# Reading a Helical Interface, Mutation by Mutation

The binder in this post covers a patch of a helical protein made from the faces of several helices and one short, glycine-containing loop. The patch is mixed: exposed aromatic rings, a few greasy side chains, and charged residues of both signs around them. The target is a cytoplasmic protein, and the sequence used here may be only one domain of it.

Target sequence: MNLNFMDYFKQVKVDKKKYREKMEEMKQLPKDYQVVYDEIQKFVWQFSAGDGMDMLNALYNLIEFFEEGAANQVPALELVGNDVGEFAETMLREVQAKTQMNELKRKVNERVKKRLAE

The binder is a 77-residue minibinder.

Starting design: SAELRAMQRMRQQLSIDLGQAITADDYDDLKARAADLIGQIKAAKAADDGSEAEELDQLERDTEEVLKVLKIISPND

In silico complex, binder last:
């Protein structure tokens, strides 16, 4: 087993543990939050491409936002607004923009590496 | 090529099905489909004369990212 495979496997285990912890936190929230979260995550995953980890991190941030709202006794629809689909689209657009920016930066680095090796 | 577009559609379908997945079997199916698609992309890269290299590289990265997410969120280890 080579080092790259072991690093990948170890990282997946760490990420899986964090995911399970965040899902347990979601399960403890009031029902309205659970419904809204489920509909948001269904929406955003359908449009996912190379943005999977950025989207997952955004969903973790959403859970933290929901925890704060629930702790302050705010109903989920008051927190996100009554147009949940619009909220989900905004979140998706923000994640897509982040992923696109990172892809452009990666291409800059690749072009620099190629040109310096010529 | 028709092969590249078919693989792009498969990758898109993985994301649609990911958003609908419910059961552990759903996630196992998606992981298997993503892994199989990665194998197809690698074979296509090996056969390509360079004309589709950038698109095949991007498709491979996108599909590997979906598989990574599936491994993280799957109920099964």
């Amino acid at each position: 087993m080579n080092l790259n495979f072991m690093d990948y496997f170890k990282q997946v285990k760490v990420d899986k543990k964090k995911y399970r912890e965040k899902m347990e936190e979601m399960k403890q929230l009031p029902k309205d939050y659970q419904v809204v979260y489920d509909e948001i995550q269904k929406f955003v995953w359908q449009f996912s491409a190379g943005d999977g980890m950025d989207m997952l991190n955004a969903l973790y941030n959403l859970i933290e936002f929901f925890e704060e709202g629930a702790a302050n006794q705010v109903p989920a629809l008051e927190l996100v607004g009554n147009d949940v689909g619009e909220f989900a689209e905004t979140m998706l657009r923000e994640v897509q923009a982040k992923t696109q920016m990172n892809e452009l930066k990666r291409k800059v680095n690749e072009r620099v590496k190629k040109r310096l090796a010529e | 090529s028709a092969e590249l577009r078919a693989m792009q559609r498969m990758r898109q379908q993985l994301s649609i099905d990911l958003g609908q997945a419910i059961t552990a079997d759903d996630y196992d199916d998606l992981k298997a489909r993503a892994a199989d698609l990665i194998g197809q992309i690698k074979a296509a890269k090996a056969a390509d004369d360079g004309s589709e290299a950038e698109e095949l590289d991007q498709l491979e990265r996108d599909t590997e990212e979906v598989l990574k997410v599936l491994k993280i969120i799957s109920p099964n280890d």

On the target, the patch runs along Y8, V12, D15, K16, Y19 and R20, crosses W45, Q46 and the S48–G50 loop to M53 and L56, and ends at E103, R106 and K107. Two parts of the binder meet it: helix 1, through R11, S15 and L18, and helix 3, from E54 to I73, followed by a short C-terminal tail.

Every structure and every binding outcome here was computed by a model; nothing was measured. Each mutant is compared with the reference, meaning the best design so far, and replaces it only if predicted to bind better.

## Helix 1 at W45, and the far end of helix 3

The first mutant was G19W. G19 sits on helix 1, where it only brushed the target's K42, W45 and Q46. Against the reference, G19W was predicted to be weaker, so the starting design stayed. W19 packed on K42 and Q46, but R11 lost its hydrogen bond to the backbone of the target's S48. The large ring may simply be too bulky for this close spot.

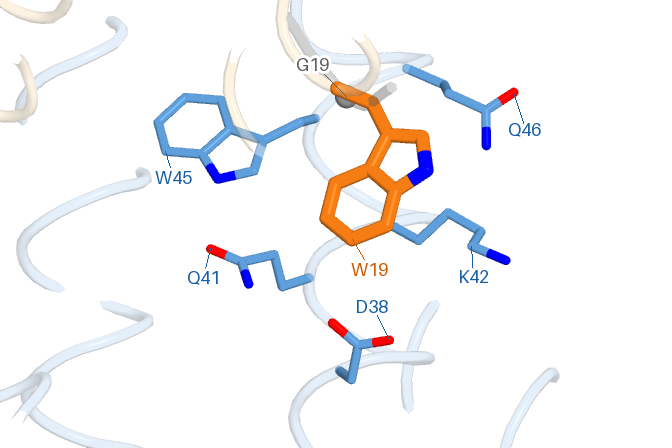
Close-up of G19W, with the old side chain in gray, the new one in orange and the target's residues, including K42, W45 and Q46, in blue. Here and below, any dashes link polar atoms that lie close in one sampled model; only those that persist from model to model count as bonds in the text.

Next came I73P, near the end of helix 3, where I73 packed against the target's Y19. The binder with I73P should bind the target far less avidly than the reference, which was kept. The model could not settle on a trustworthy placement, so there are no new contacts to read. Proline fits poorly inside helices, and that is the likeliest reason.

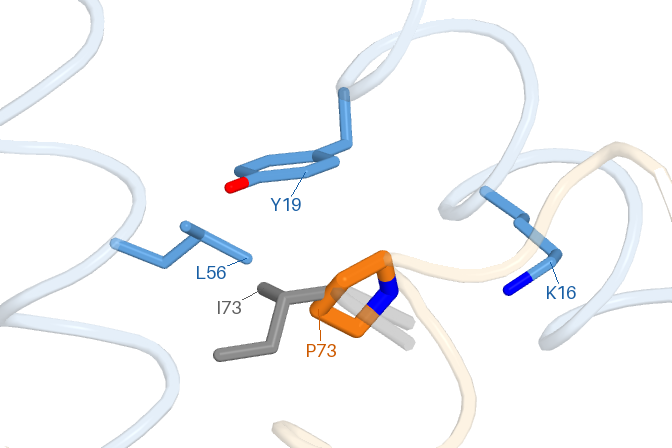
I73P laid onto the earlier design's pose, near the target's K16, Y19 and L56.

The third mutant paired L18N with N76Y. L18, on helix 1, packed on the target's W45; N76, in the tail, made a backbone hydrogen bond to K16. Together the mutations were predicted to make binding weaker, and the reference did not change. Y76 kept its backbone bond, while N18 gave up W45 for a backbone bond to Q41. R11 and S15 also lost their bonds to S48. Placing a polar side chain where a greasy one met an aromatic ring may have hurt, though the pair was not separated.

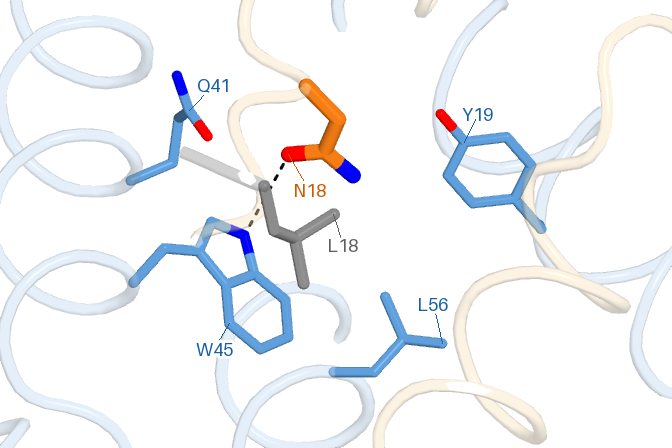
Close-up of L18N, with the old binder laid onto the new pose, near the target's W45 and Q41.

## Along helix 3, from Q58 to I73

Q58E and I73S were tried together. Q58 lay loosely near the target's E103 and R106, and I73 packed on Y19. In silico, the double mutant's affinity was on par with the reference, which stayed in place. E58 held no steady contact, while S73 still packed on Y19. That surviving contact may explain why losing a greasy side chain cost so little.

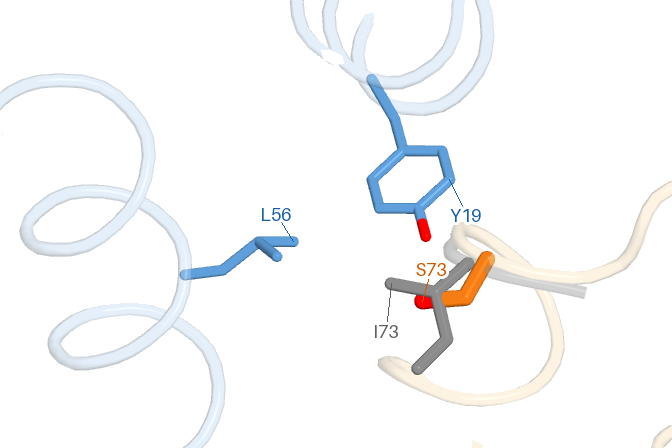
Close-up of I73S, near the target's Y19 and L56.

The next mutant combined I16V on helix 1, where I16 grazed the target's Q46, with D62S on helix 3, where D62 packed on A49 and G50. It was predicted to be likely on par with the reference, and was not carried forward. V16 still grazed Q46, and S62 only skimmed the loop. R11 lost its contacts with S48 and A49, so the contacts alone do not explain the even result.

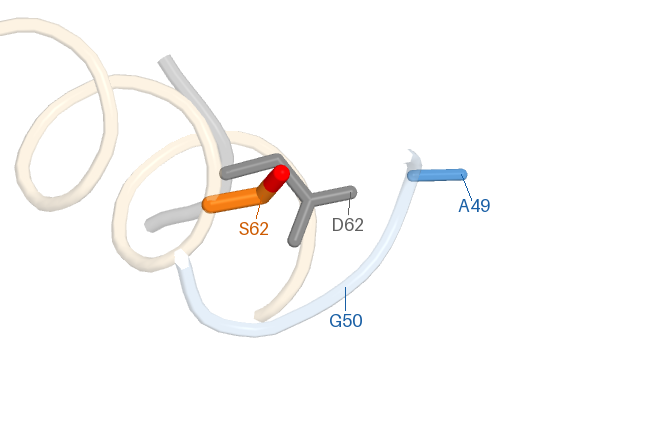
Close-up of D62S, beside the target's A49 and G50.

E65L and I72S then changed the middle of the same helix. E65 packed on the target's G50 and M53, and its side chain hydrogen-bonded to the backbone of M53. I72 packed on D15, Y19, M53 and L56. Against the reference, this pair was predicted to be much weaker, and it was dropped. L65 and S72 were both left with only loose contacts. Leucine cannot make E65's hydrogen bond, and serine is too small and polar to replace I72's greasy packing; either loss, or both, could be responsible.

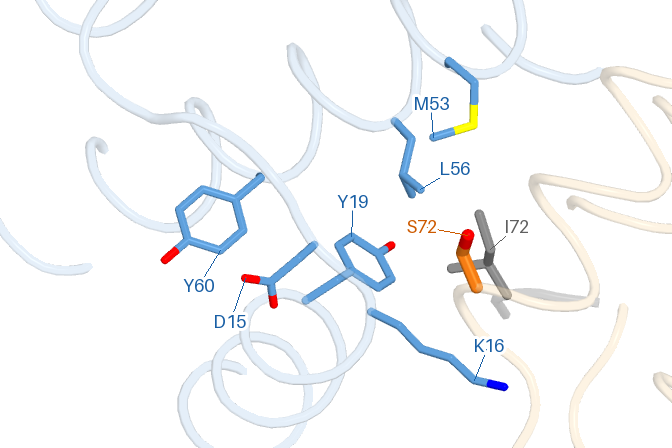
Close-up of I72S, near the target's D15, Y19, M53 and L56.

## The tail, the E103 edge and the S48 loop

I16H and S74Y came next. I16 lay lightly against the target's Q46, and S74, at the start of the tail, made a backbone hydrogen bond to K16. The binder with both mutations should bind the target less avidly than the reference, which remained. H16 now packed on Q46 and Y74 kept the backbone bond to K16; the one listed loss was D62's contact with A49. These contacts do not account for the drop.

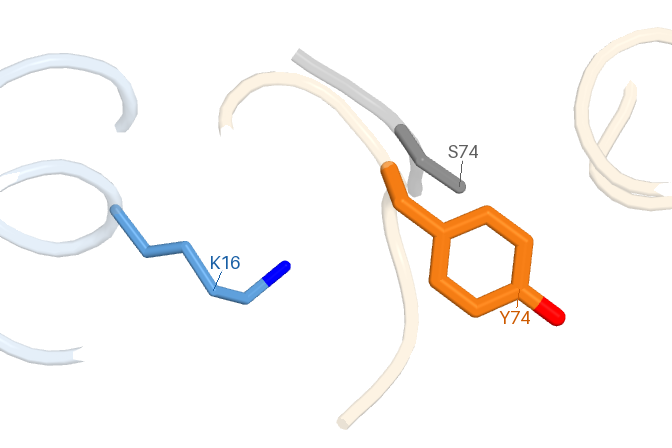
Close-up of S74Y, beside the target's K16.

R61M was paired with S74W. R61, on helix 3, formed a salt bridge with the target's E103 while sitting close to the like-charged R106; S74 again supplied its backbone bond to K16. The two mutations were predicted to make binding far weaker, so the reference held. M61 only grazed E103 and R106, W74 had no lasting contact, and K71 lost its own backbone bond to K16. An uncharged methionine cannot form the salt bridge, but the damage at the tail may matter as much or more.

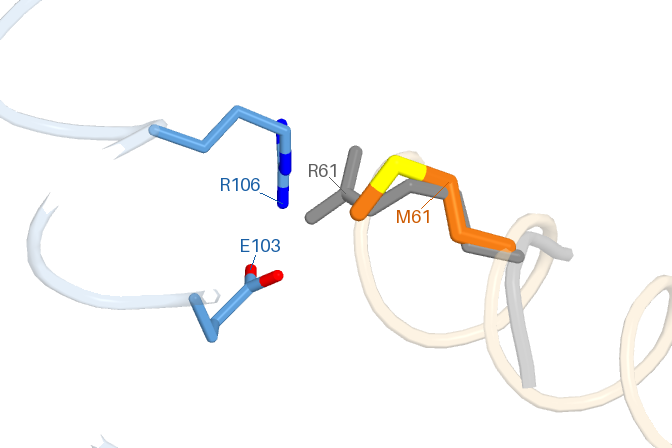
Close-up of R61M, near the target's E103 and R106.

S15N was tested alone. S15, on helix 1, used its side chain to hydrogen-bond to the backbone of the target's S48. In silico, the S15N variant's affinity was on par with the reference, which was kept. N15 made the same bond and also packed on S48. Both side chains are small and polar, which probably explains the swap's mild effect.

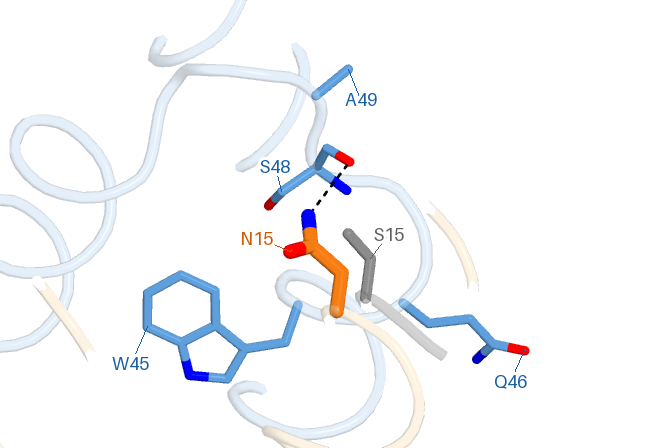
Close-up of S15N, beside the target's S48, A49, W45 and Q46.

D77Y altered the binder's last residue, where D77 formed a salt bridge with the target's R20. It was predicted to be likely on par with the reference, and was not adopted. Y77 packed on K16 instead. The new contact may have made up for the lost charge pairing.

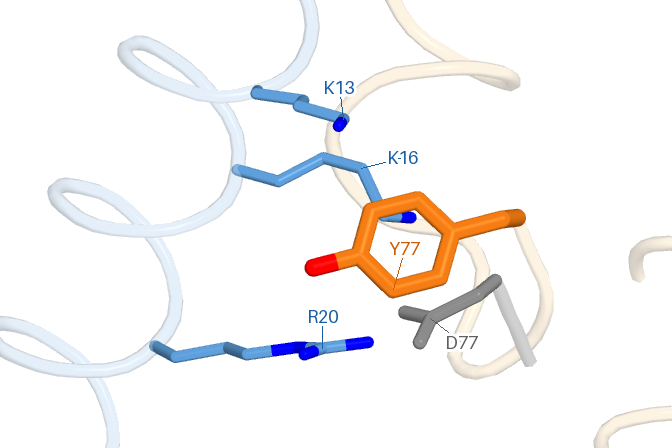
Close-up of D77Y, near the target's K16 and R20.

## Around W45 and G50

L18I and D62G were made together. L18 packed on the target's W45, and D62 on A49 and G50. Against the reference, the double mutant was predicted to be equivalent, so nothing was carried forward. I18 still packed on W45, and G62 merely brushed G50. Isoleucine is as greasy as leucine and similar in size, which fits the unchanged contact with W45.

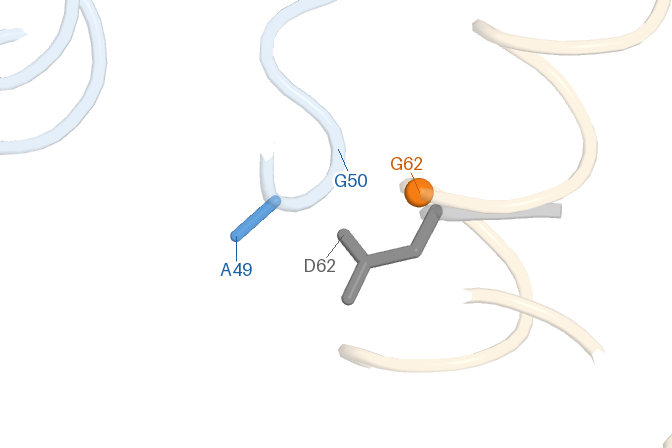
Close-up of D62G, beside the target's A49 and G50.

The next pair, I72L and I73F, sat side by side on helix 3. I72 packed on the target's D15, Y19, M53 and L56, and I73 on Y19. The binder with both should bind the target less avidly than the reference, which stayed. L72 packed on D15, K16 and M53, giving up Y19 and L56, while F73 reached both of those. Contact was redistributed rather than lost, so the larger phenylalanine may have fitted awkwardly, but the contacts do not settle it.

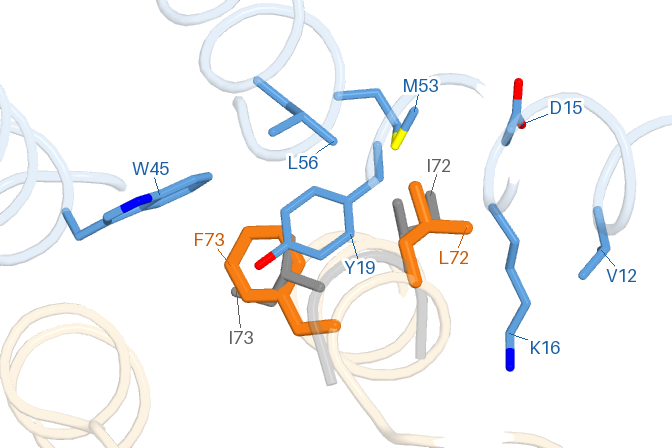
Close-up of I72L and I73F, near the target's Y19, D15, M53 and L56.

R61N and E65A removed two charges from helix 3. R61 had its salt bridge with the target's E103, and E65 its packing on G50 and M53 plus a side-chain bond to the backbone of M53. Together they were predicted to make binding no different, and the reference was retained. N61 had no steady contact, and A65 packed only on G50. R61's pairing with E103 may be worth little because R106, of like charge, is close by.

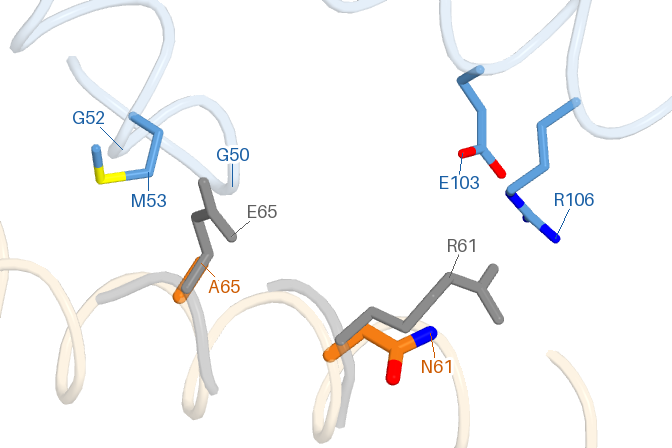
Close-up of E65A and R61N, near the target's G50, M53, E103 and R106.

D62N changed one residue, again where D62 packed on A49 and G50. In silico, the D62N variant's affinity was on par with the reference, which it did not replace. N62 kept its packing on G50, while S15 lost its bond to S48. The negative charge at 62 seems to contribute little, as no charged partner was in contact with it.

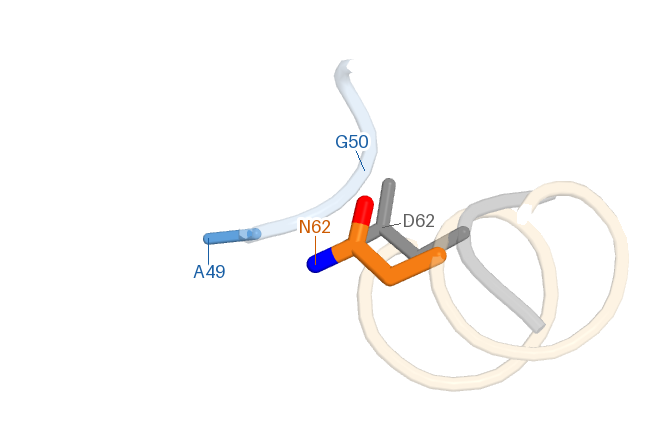
Close-up of D62N, beside the target's A49 and G50.

## The Y8, D15 and M53 side of helix 3

K71R and I72V were introduced together. K71 hydrogen-bonded to the target's Y8 and made a backbone bond to K16; I72 packed on D15, Y19, M53 and L56. This variant was predicted to be likely a better binder than the reference, and it became the new reference. R71 kept the backbone bond, though not the one to Y8. V72 held D15, M53 and L56 but let go of Y19, and V69 now packed on M53. Both swaps preserve character, positive for positive and greasy for greasy, but which one helped cannot be told.

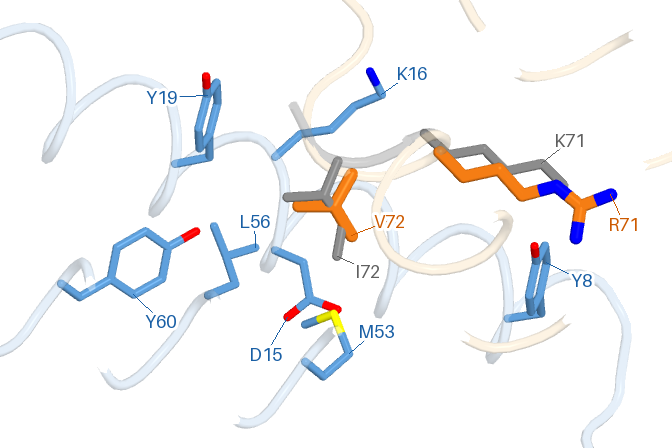
Close-up of I72V and K71R, near the target's Y8, D15, K16, M53 and L56.

K68Y was made on that new reference. K68, one turn before V72 on helix 3, packed only on the target's M53. Against the reference, K68Y was predicted to be stronger, and it took over as the reference. Y68 packed on Y8, V12, D15 and M53, and its side chain hydrogen-bonded to D15 and to the backbone of Q11. R71 also came to pack on V12. Tyrosine pairs an aromatic ring with a polar hydroxyl, which suits a spot offering both greasy and polar partners.

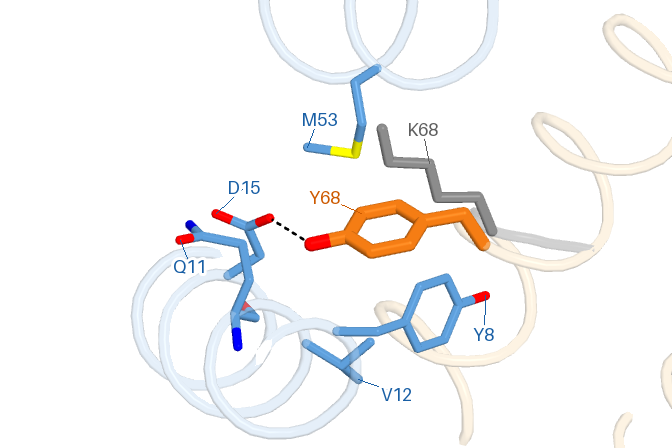
Close-up of K68Y, near the target's Y8, Q11, V12, D15 and M53.

V69Y tried a tyrosine at the neighboring position, where V69 packed on the target's W45, G52 and M53. The binder with V69Y should bind the target less avidly than the reference, which stayed. Y69 gained a hydrogen bond to W45 and packed on W45, G52 and L56, but lost M53. Elsewhere, I16 lost Q46, G19 its backbone bond to Q41, and I73 its contact with L56. The larger side chain may have disturbed a close fit.

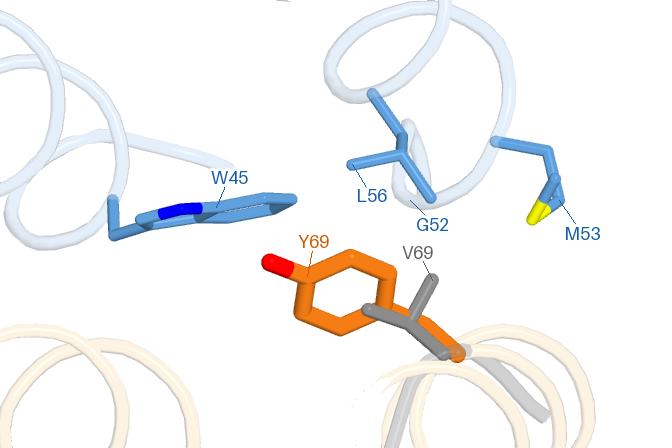
Close-up of V69Y, near the target's W45, G52, M53 and L56.

Y68H and N76L were then combined. Y68 had the packing and hydrogen bonds just described, and N76 made its backbone bond to the target's K16. The pair was predicted to make binding weaker, so Y68 and N76 stayed. H68 still bonded to Y8 and D15 but packed only on Y8 and M53, while L76 just grazed K16 and R20. Histidine's smaller ring covers less surface, a possible reason, though the change at 76 may share the blame.

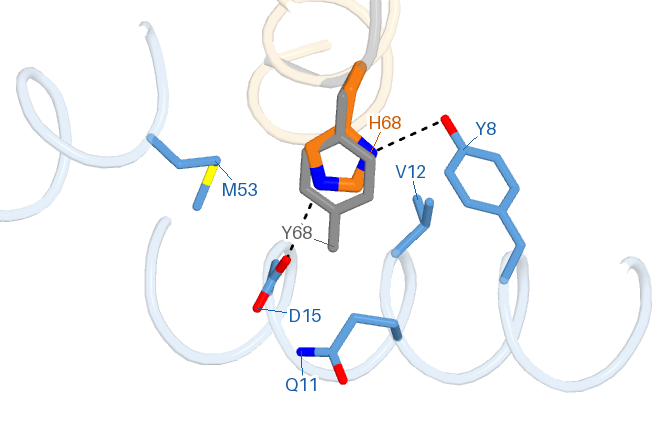
Close-up of Y68H, near the target's Y8, Q11, V12, D15 and M53.

G19S returned to helix 1, where G19 now made a backbone hydrogen bond to the target's Q41. In silico, the G19S variant's affinity was on par with the reference, which was left as it was. S19 packed on K42, W45 and Q46, and S15 regained its bond to S48, while I16 lost Q46. Serine is small, so it probably fits without pushing the helices apart.

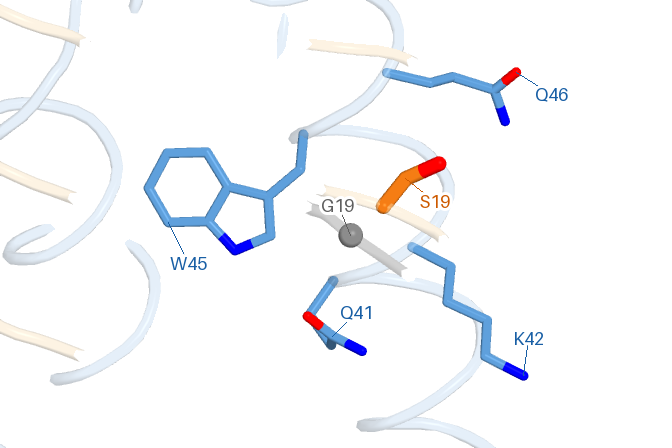
Close-up of G19S, near the target's Q41, K42, W45 and Q46.

## The design that came out on top

The best predicted binder carries three mutations relative to the start: K68Y, K71R and I72V. In its modelled complex, R71 again hydrogen-bonds to the target's Y8.

Final design: SAELRAMQRMRQQLSIDLGQAITADDYDDLKARAADLIGQIKAAKAADDGSEAEELDQLERDTEEVLYVLRVISPND

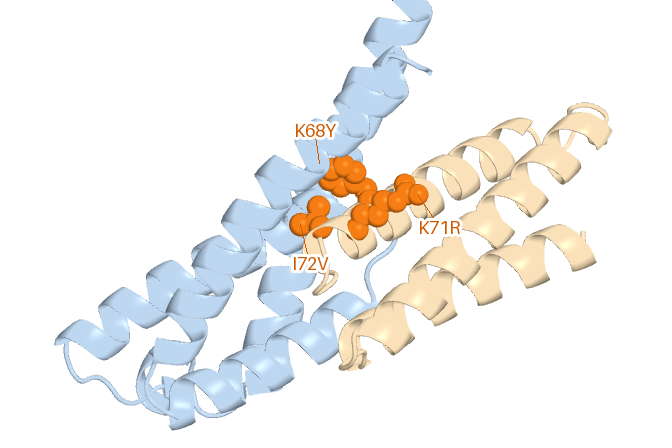
The whole final complex, with the target in pale blue, the binder in pale orange, and the side chains that differ from the start as orange spheres.

## What this target wants from a binder

The predictions favor a binder whose helix 3 carries the interface. Position 68 wants a tyrosine, to pack among Y8, V12, D15 and M53 and hydrogen-bond to D15 and Q11; lysine was predicted to be weaker, and histidine looked poorer too, though it was tested alongside N76L. Position 69 favors a compact, greasy valine over tyrosine.

Position 72 appears to want a greasy side chain, with valine in the best design. Serine and leucine there both came with predicted losses, but always beside another mutation. Arginine at 71 belongs to the best design, yet its own share is unproven. At 73, avoid proline; serine seemed tolerable.

On helix 1, position 18 probably needs a greasy residue against W45: isoleucine held up, while asparagine came with a loss in a double mutant. Position 19 should stay small, as glycine or serine, and position 15 small and polar, facing S48.

Other places look forgiving. D62 gave way to serine, glycine or asparagine at little predicted cost, D77 to tyrosine, and R61 and E65 to asparagine and alanine together. Changes at 74 and 76 came only in pairs that were predicted to be worse, so the cautious choice is to leave those tail residues, and their backbone bonds to K16, alone.